# Editing a minibinder against ScmC

The target was the SynChlorMet cassette protein ScmC from an Oscillospiraceae bacterium.

Target sequence: MEHDYLIAGLRVRMDSFGRTLSQAEPYLTETVGQADITITSNPQSLKDRQPHLSLDDCEYLCTGGSFYRQLLDFDGMLLHSSAVVMDGYAYLFSAPCGTGKSTHTNMWRAAFGEAVVMLNDDKPALRKEDDCWYAYGTPWSGKTDQNINMRVPIGGICVLSRGEINEIEPYYGAKAIFSLLDQTVRPKMANVRTRLLELLDDLMLSVPMWKLRCTPTKEAALISQAAMSKEAIKRFGGKQS

Starting binder sequence: MKKELRRMLANIYLEFHGPFTKEHKKKIERLKDALDEDISEEEQEILKKVIRNFRAVLEKAKEKQ

Here is the predicted structure of the unmutated complex.
Amino acid sequence: MEHDYLIAGLRVRMDSFGRTLSQAEPYLTETVGQADITITSNPQSLKDRQPHLSLDDCEYLCTGGSFYRQLLDFDGMLLHSSAVVMDGYAYLFSAPCGTGKSTHTNMWRAAFGEAVVMLNDDKPALRKEDDCWYAYGTPWSGKTDQNINMRVPIGGICVLSRGEINEIEPYYGAKAIFSLLDQTVRPKMANVRTRLLELLDDLMLSVPMWKLRCTPTKEAALISQAAMSKEAIKRFGGKQS
Amino acid sequence: MKKELRRMLANIYLEFHGPFTKEHKKKIERLKDALDEDISEEEQEILKKVIRNFRAVLEKAKEKQ
Repeated sequence: MEHDYLIAGLRVRMDSFGRTLSQAEPYLTETVGQADITITSNPQSLKDRQPHLSLDDCEYLCTGGSFYRQLLDFDGMLLHSSAVVMDGYAYLFSAPCGTGKSTHTNMWRAAFGEAVVMLNDDKPALRKEDDCWYAYGTPWSGKTDQNINMRVPIGGICVLSRGEINEIEPYYGAKAIFSLLDQTVRPKMANVRTRLLELLDDLMLSVPMWKLRCTPTKEAALISQAAMSKEAIKRFGGKQS
Repeated sequence: MKKELRRMLANIYLEFHGPFTKEHKKKIERLKDALDEDISEEEQEILKKVIRNFRAVLEKAKEKQ
């Protein structure tokens, strides 16, 4: 079924039927005019190539891929991450698959309770608007379907790794950039790759970035929250307050 | 110059998305380390040539597939 949605501040026209249709419901908007992004996908084609996946999962992957590829045209990008909101800022936690992004953000929720809201647990959209980087909830929120239809200024981005102790430090330079490249789209066209890299450079200059070695504990959440929120308030607190 | 070099390596990384060998991964890590060091303009010119040569190595490896 084809509907119009307002996703990441963009009018998206999308034909969907299963998981994506359900997860996109909070983003429904009135069908008018021309869409910014049109999503047509063939999930059966992916199902034929990867029969282990359900058709619903194929739809989720195909529609998400289409959206995030086109988002680059609107000063936005994917960061595969678990994103939480606390005190008016979004905090994004990214890592290789199986490293525990959602485990860490669940520890924020366990440690800080109702002060923490899950913005998006899989594929938040990041957009630069009016010289500020925002994170958005989107329909592409993983199997938990944990997202909220809202826009929040980004306070920090953290790359996770497992360790025996909890420690956090600022993370910058080529190593930091390459960590994020593993967690976003891989454009085939050279001009689109240039656009992605320009956005990523701007993001890294605008938003504090962190490396956290962590255990799956509340103590890790206390450490990341303290460091990341202090810097976010220092850099952006005059603008928000 | 370092921003240009970082983008050269990042573009290689994005373009060559087949599995890198252990040798290629090790080279990528060494290049990342070099980009994060405080290097002279002369050293940056040398690094530029190393990155270009690495691209050529990857292109030849892709042709054999």

All structures and all effects on binding were computed rather than measured.

## Design 1: Asp36Tyr

Modeling suggested that, upon Asp36Tyr, the binder lost much of its affinity. Asp36, in the binder's second helix, had rested against target Gly173 and Ala174 and hydrogen-bonded to the backbone of Ala174 and Lys175. The variant could not be placed reliably on the target. A small carboxylate suits the exposed backbone amides at the start of a helix, and a bulky ring probably could not replace it.

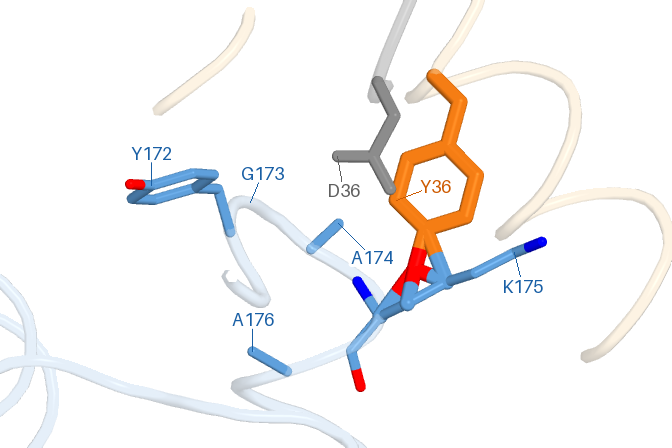
Asp36Tyr near target Gly173, Ala174 and Lys175, with the old side chain in gray, the new one in orange and target residues in blue. In every panel, a dashed line is a polar contact in that particular model; some don't hold up in repeat predictions, and the text doesn't count them.

## Design 2: Tyr13Asn

With Tyr13Asn installed, the binder was predicted to be far inferior. Tyr13, in its first helix, had lain against target Phe178, Leu181 and Asp182, hydrogen-bonding to Asp182 and, through its backbone, to Arg186. No trustworthy complex emerged with asparagine, which was presumably too small to cover the hydrophobic patch or reach Asp182.

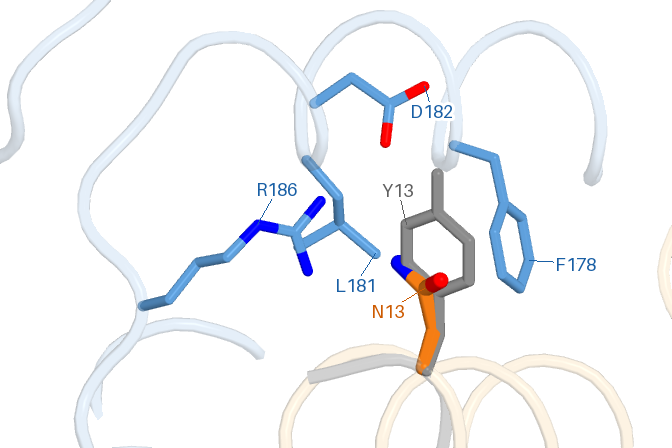
Tyr13Asn with target Phe178, Leu181, Asp182 and Arg186.

## Design 3: Asn11Gln

The computed change in binding for Asn11Gln was an increase. Asn11, in the binder's first helix, had hydrogen-bonded to target Arg193. Glutamine kept that partner, added hydrogen bonds to target Thr194 and the Ala190 backbone, and leaned on Leu197. The extra methylene apparently carried the same amide within reach of more partners. This variant became the parent sequence.

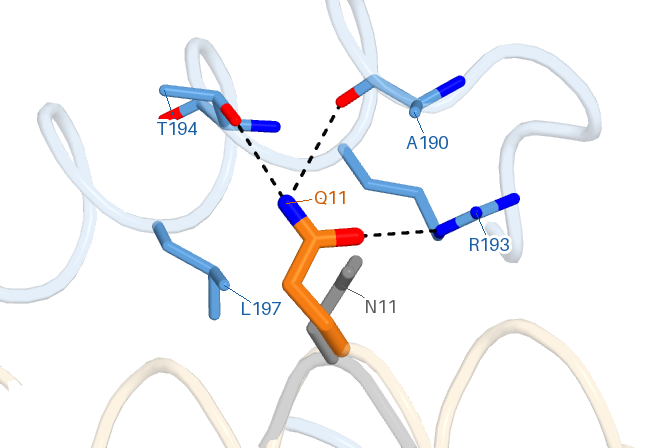
Asn11Gln with target Ala190, Arg193, Thr194 and Leu197.

## Design 4: Asp36Tyr alongside Gln11

In the Asp36Tyr variant of the new parent sequence, predicted recognition of the target was far poorer. Binder Asp36 had still sat against target Gly173 and Ala174, bonded to the latter's backbone, and tyrosine again left the binding mode unresolved. The gain from binder Gln11 evidently could not cover the loss.

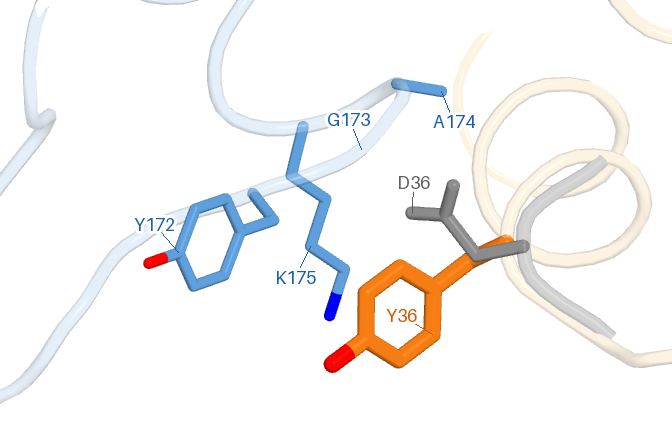
Asp36Tyr with target Tyr172, Gly173, Ala174 and Lys175.

## Design 5: Glu29Asp

After Glu29Asp, modeled binding held roughly steady versus the parent sequence. Glu29, in the binder's second helix, had formed a salt bridge with target Lys175, whereas the shorter aspartate made no lasting contact. That bridge therefore seemed to contribute little. The edit was not kept.

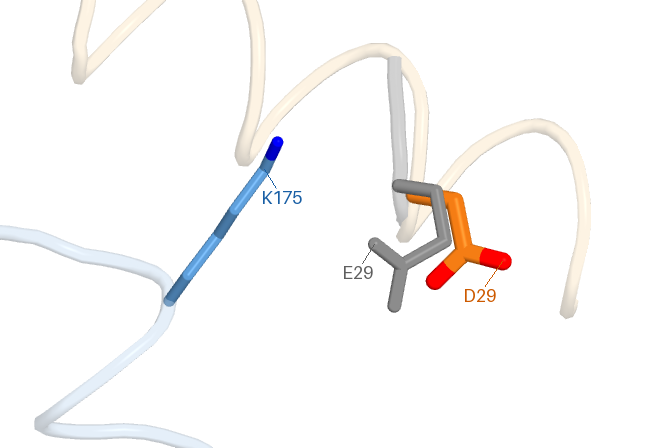
Glu29Asp beside target Lys175.

## Design 6: Arg6Ala

When Arg6Ala was made, predicted binding went down. Arg6, in the binder's first helix, had covered target Ala174 and Ile177, while alanine only grazed Ile177 and Phe178. Binder Arg7 also came off target Glu198, and binder Gln11 lost its bonds to target Ala190 and Arg193. Arginine's long aliphatic stem may have supplied packing that steadied the helix.

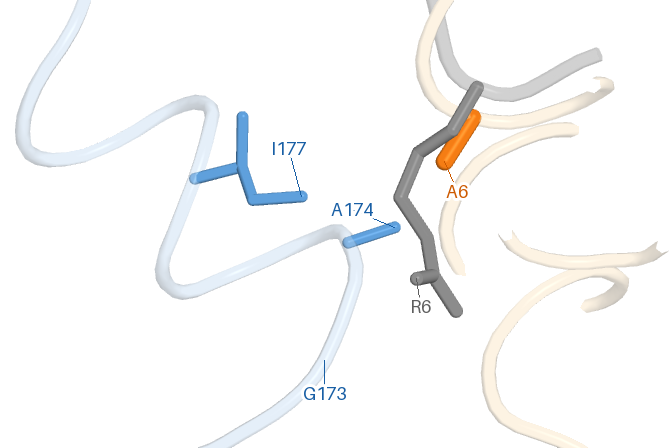
Arg6Ala with target Gly173, Ala174 and Ile177.

## Design 7: Arg7Lys

Modeling indicated that Arg7Lys cost the binder affinity. Arg7, in its first helix, had lain along target Glu198 and formed a salt bridge with Asp201. Lysine merely brushed target Leu197 and Glu198, and binder Gln11 lost its bond to the target's Ala190 backbone. Positive charge alone was apparently insufficient without the reach to engage Asp201.

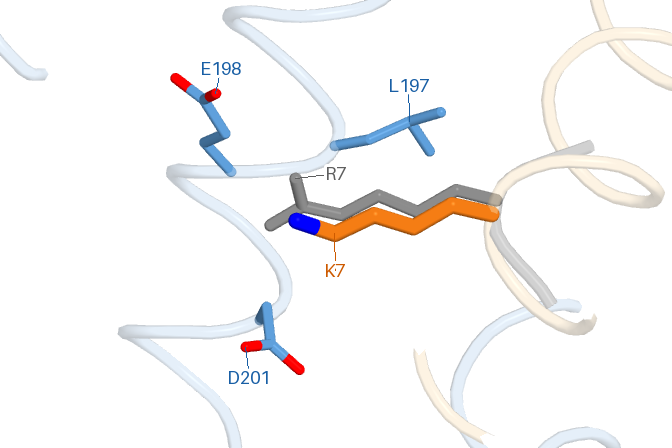
Arg7Lys with target Leu197, Glu198 and Asp201.

## Design 8: Arg7Leu

With Arg7Leu in place, the binder was expected to be much weaker. Leucine settled on target Leu197 but gave up Glu198 and Asp201. Binder Gln11 lost its bond to target Ala190, and binder Tyr13 and Leu14 lost their contacts with target Arg186. A new salt bridge from binder Lys3 to target Asp201 did not compensate. A short, purely hydrophobic side chain may have let the helix shift.

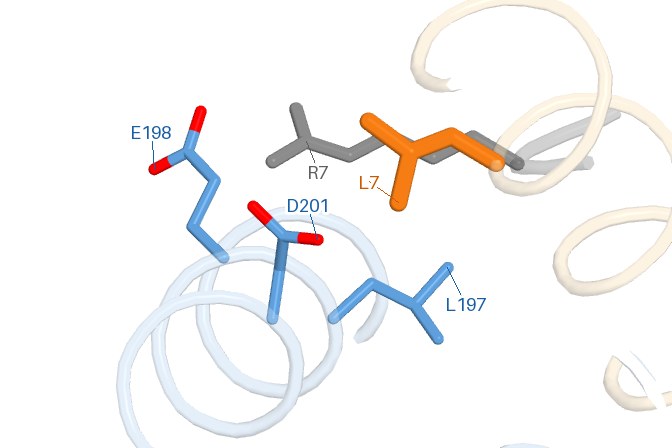
Arg7Leu with target Leu197, Glu198 and Asp201.

## Design 9: Leu14Trp

The predicted effect of Leu14Trp was a large drop in binding. Leu14, in the binder's first helix, had nestled among target Leu181, Arg186, Arg193 and Leu197. The variant had no convincing bound arrangement, plausibly because an indole was too large for a recess lined by leucines and arginine stems.

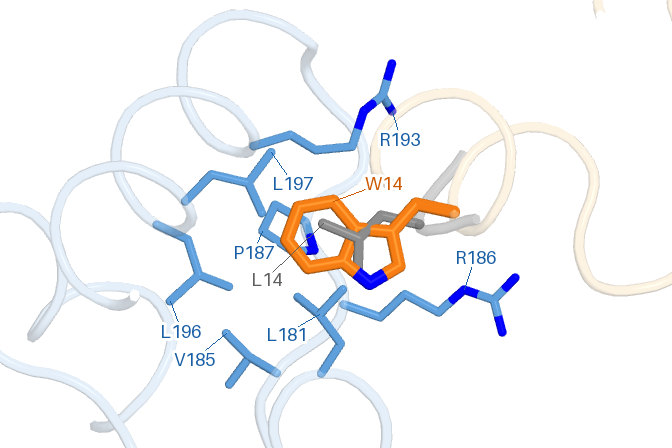
Leu14Trp among target residues including Leu181, Arg186, Arg193 and Leu197.

## Design 10: Arg6Ile/Leu9Ile/Gln11Ser/Glu15Asp

In the Arg6Ile/Leu9Ile/Gln11Ser/Glu15Asp variant, computed recognition was much poorer. Along the binder's first helix, Arg6 had touched target Ala174 and Ile177, Leu9 had met target Phe178, Gln11 had bonded to target Ala190, Arg193 and Thr194, and Glu15 had paired with that same arginine. The new contacts could not be established. Shorter polar side chains may have fallen out of reach, and β-branched isoleucines may have fitted badly, but no single edit could be blamed.

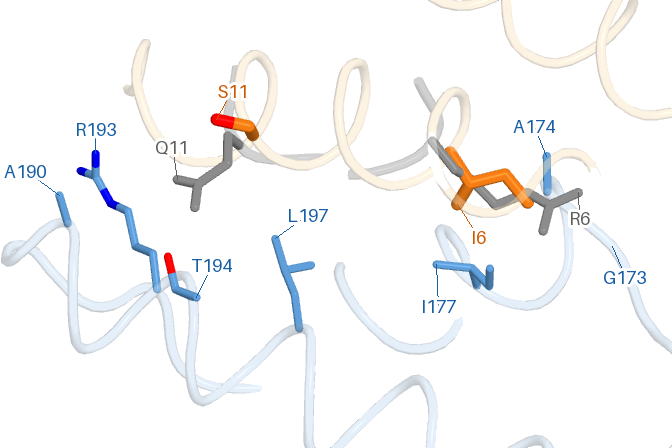
Arg6Ile/Gln11Ser with target residues including Ala174, Ile177, Arg193 and Thr194.

## Design 11: Arg6Leu/Ala10Thr/Tyr13Arg/His17Ala

After Arg6Leu/Ala10Thr/Tyr13Arg/His17Ala, modeled binding deteriorated sharply versus the parent sequence. Besides replacing binder Arg6 and Tyr13, this enlarged Ala10, which had fitted against target Phe178 and Leu197, and trimmed the binder's loop residue His17, which had touched target Arg186. No dependable pose was found. Crowding at position 10 or a charge over the hydrophobic patch were possible causes that this design could not separate.

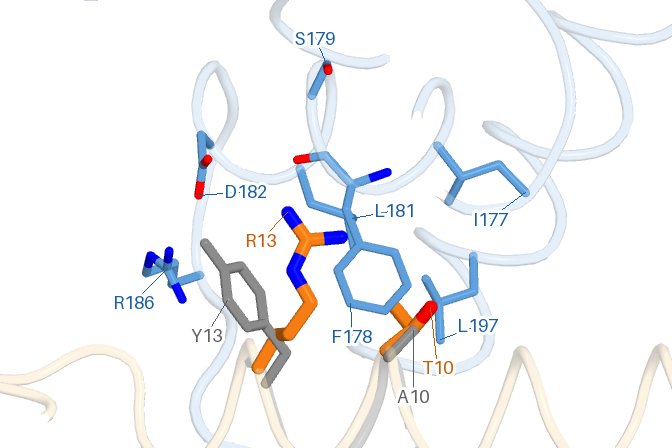
Ala10Thr/Tyr13Arg overlaid on the parent sequence's pose, near target Phe178, Leu181, Asp182 and Leu197.

## Design 12: Arg6Met/Leu9His/Gln11Glu/Lys32Val

When Arg6Met/Leu9His/Gln11Glu/Lys32Val was introduced, predicted binding fell steeply. Lys32, in the binder's second helix, had rested on target Lys175 and Phe178, sharing that ring with binder Leu9. The variant's placement was too uncertain to read contacts from. Glutamate at position 11 lacked glutamine's hydrogen-bond donor and histidine at 9 was more polar than leucine, though either remaining edit could also have contributed.

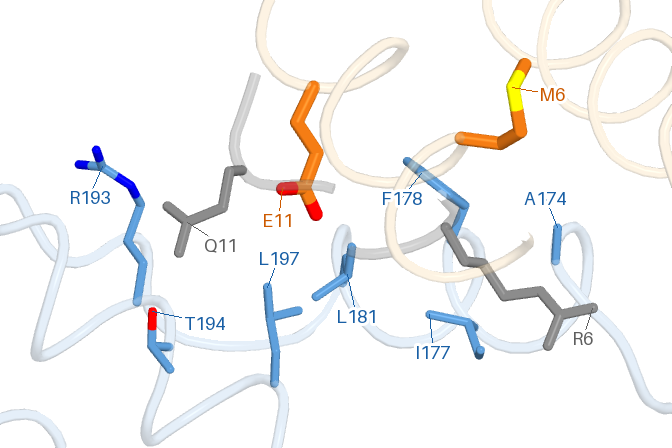
Arg6Met/Gln11Glu overlaid on the parent sequence's pose, near target Ala174, Ile177, Arg193 and Thr194.

## Design 13: Glu15Trp

Modeling suggested a large loss of affinity upon Glu15Trp. Tryptophan still lay against target Arg193, as binder Glu15 had, but could not form its salt bridge. Binder Arg7 also lost target Glu198 and Asp201, and binder Gln11 lost its bond to target Ala190. The charge pair probably helped hold the binder's first helix in register.

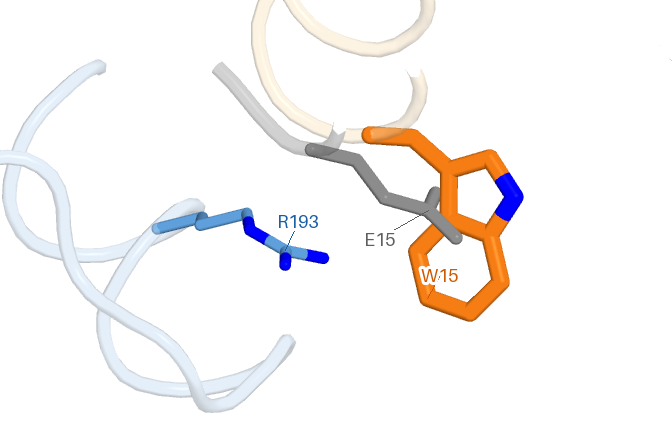
Glu15Trp beside target Arg193.

## Design 14: Tyr13Trp

With Tyr13Trp installed, the binder was predicted to be inferior. Tryptophan preserved the packing against target Phe178, Leu181 and Asp182, but the hydrogen bonds to Asp182 and Arg186 disappeared, as did the one from binder Gln11 to target Ala190. Given the heavier loss with asparagine, an aromatic ring seemed to do part of the job, with tyrosine's shape and hydroxyl adding to it.

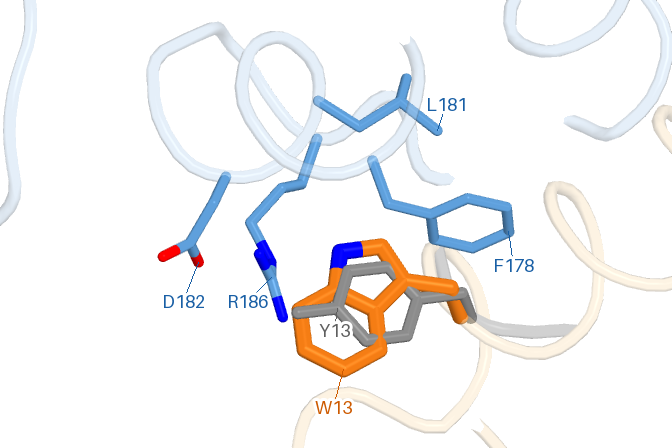
Tyr13Trp with target Phe178, Leu181, Asp182 and Arg186.

## Design 15: Arg7Tyr

For Arg7Tyr, the computed change in binding was a gain. Tyrosine replaced arginine's salt bridge to target Asp201 with a hydrogen bond, spread across Thr194, Leu197, Glu198 and Asp201, and bonded to the backbone of Leu197 and Glu198. Binder Gln11 gained packing against target Ala190, while it and binder Leu14 came off target Leu197. Unlike lysine or leucine, tyrosine combined broad packing with a polar link to Asp201, which likely explained the difference. The edit joined Asn11Gln in the parent sequence.

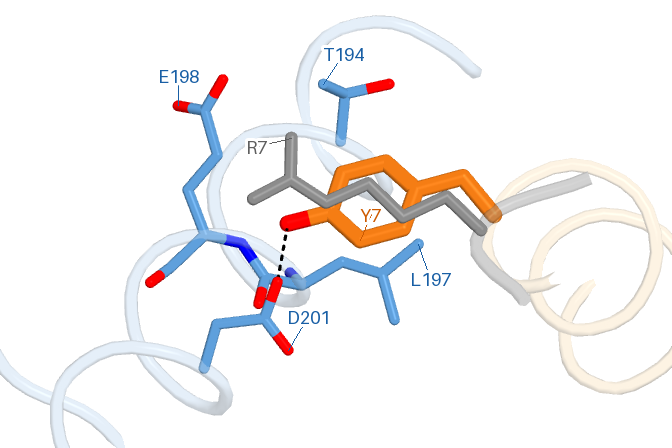
Arg7Tyr with target Thr194, Leu197, Glu198 and Asp201.

## Design 16: Leu9Tyr/His17Gly/Ile28His/Lys32Val

In the Leu9Tyr/His17Gly/Ile28His/Lys32Val variant, predicted recognition was better. Binder Tyr9 kept leucine's contact with target Phe178, and His28, in the binder's second helix, reached that ring where isoleucine had made no stable contact. Binder Val32 retained lysine's packing against target Lys175 and Phe178 and added Ala174. In the binder's loop, Gly17 only skimmed target Arg186, on which histidine had rested. Target Lys175 switched its salt bridge from binder Asp33 to Asp36.

Fuller enclosure of Phe178 was a plausible explanation, but no edit was isolated, and Lys32Val had also appeared in the much poorer design 12. All four edits were kept.

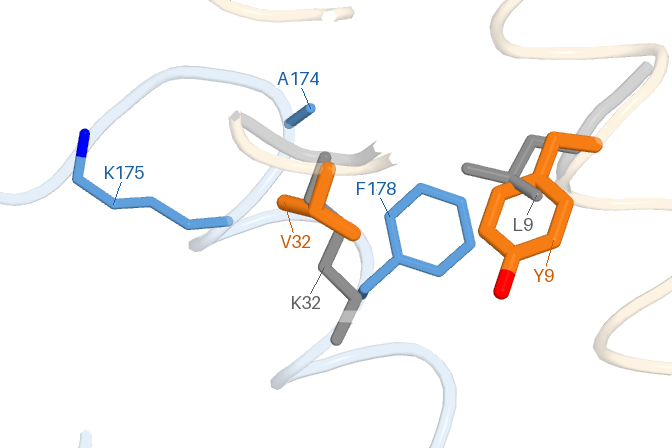
Leu9Tyr/Lys32Val with target Ala174, Lys175 and Phe178.

## The resulting binder

The best design carried Arg7Tyr/Leu9Tyr/Asn11Gln/His17Gly/Ile28His/Lys32Val. It was predicted to bind far better than the starting binder, with a confidently modeled interface.

Final binder sequence: MKKELRYMYAQIYLEFGGPFTKEHKKKHERLVDALDEDISEEEQEILKKVIRNFRAVLEKAKEKQ

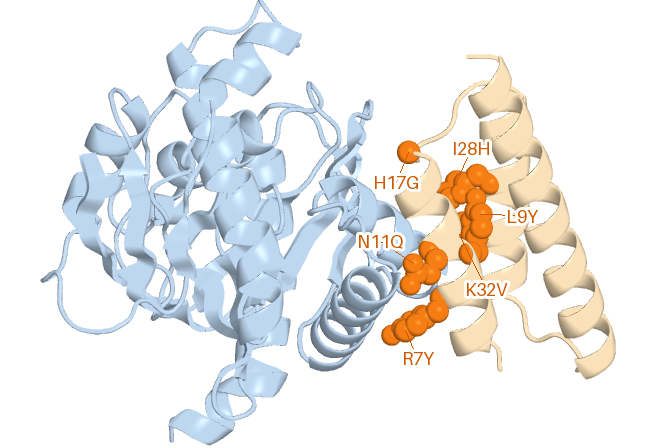
The whole final complex, with the target in pale blue, the binder in pale orange and side chains that differ from the start as orange spheres.

## What the predictions favored

On the binder's first helix, the predictions favored side chains that combined packing with polar reach: Tyr7 toward target Leu197, Glu198 and Asp201, Gln11 toward target Ala190, Arg193 and Thr194, and Tyr13 over target Phe178, Leu181 and Asp182. They also favored keeping the long Arg6, the moderately sized Leu14, and Glu15 opposite target Arg193.

On the binder's second helix, they favored Asp36 against the target backbone at Ala174 and Lys175. Binder Tyr9, Ala10, His28 and Val32 surrounded target Phe178 in the best design, although none was tested alone. Position 29 tolerated a shorter acid.

The predictions argued against a bulky aromatic at binder positions 14, 15 or 36, against alanine at 6, against lysine or leucine at 7, and against exchanging Tyr13 for either a small amide or a larger ring.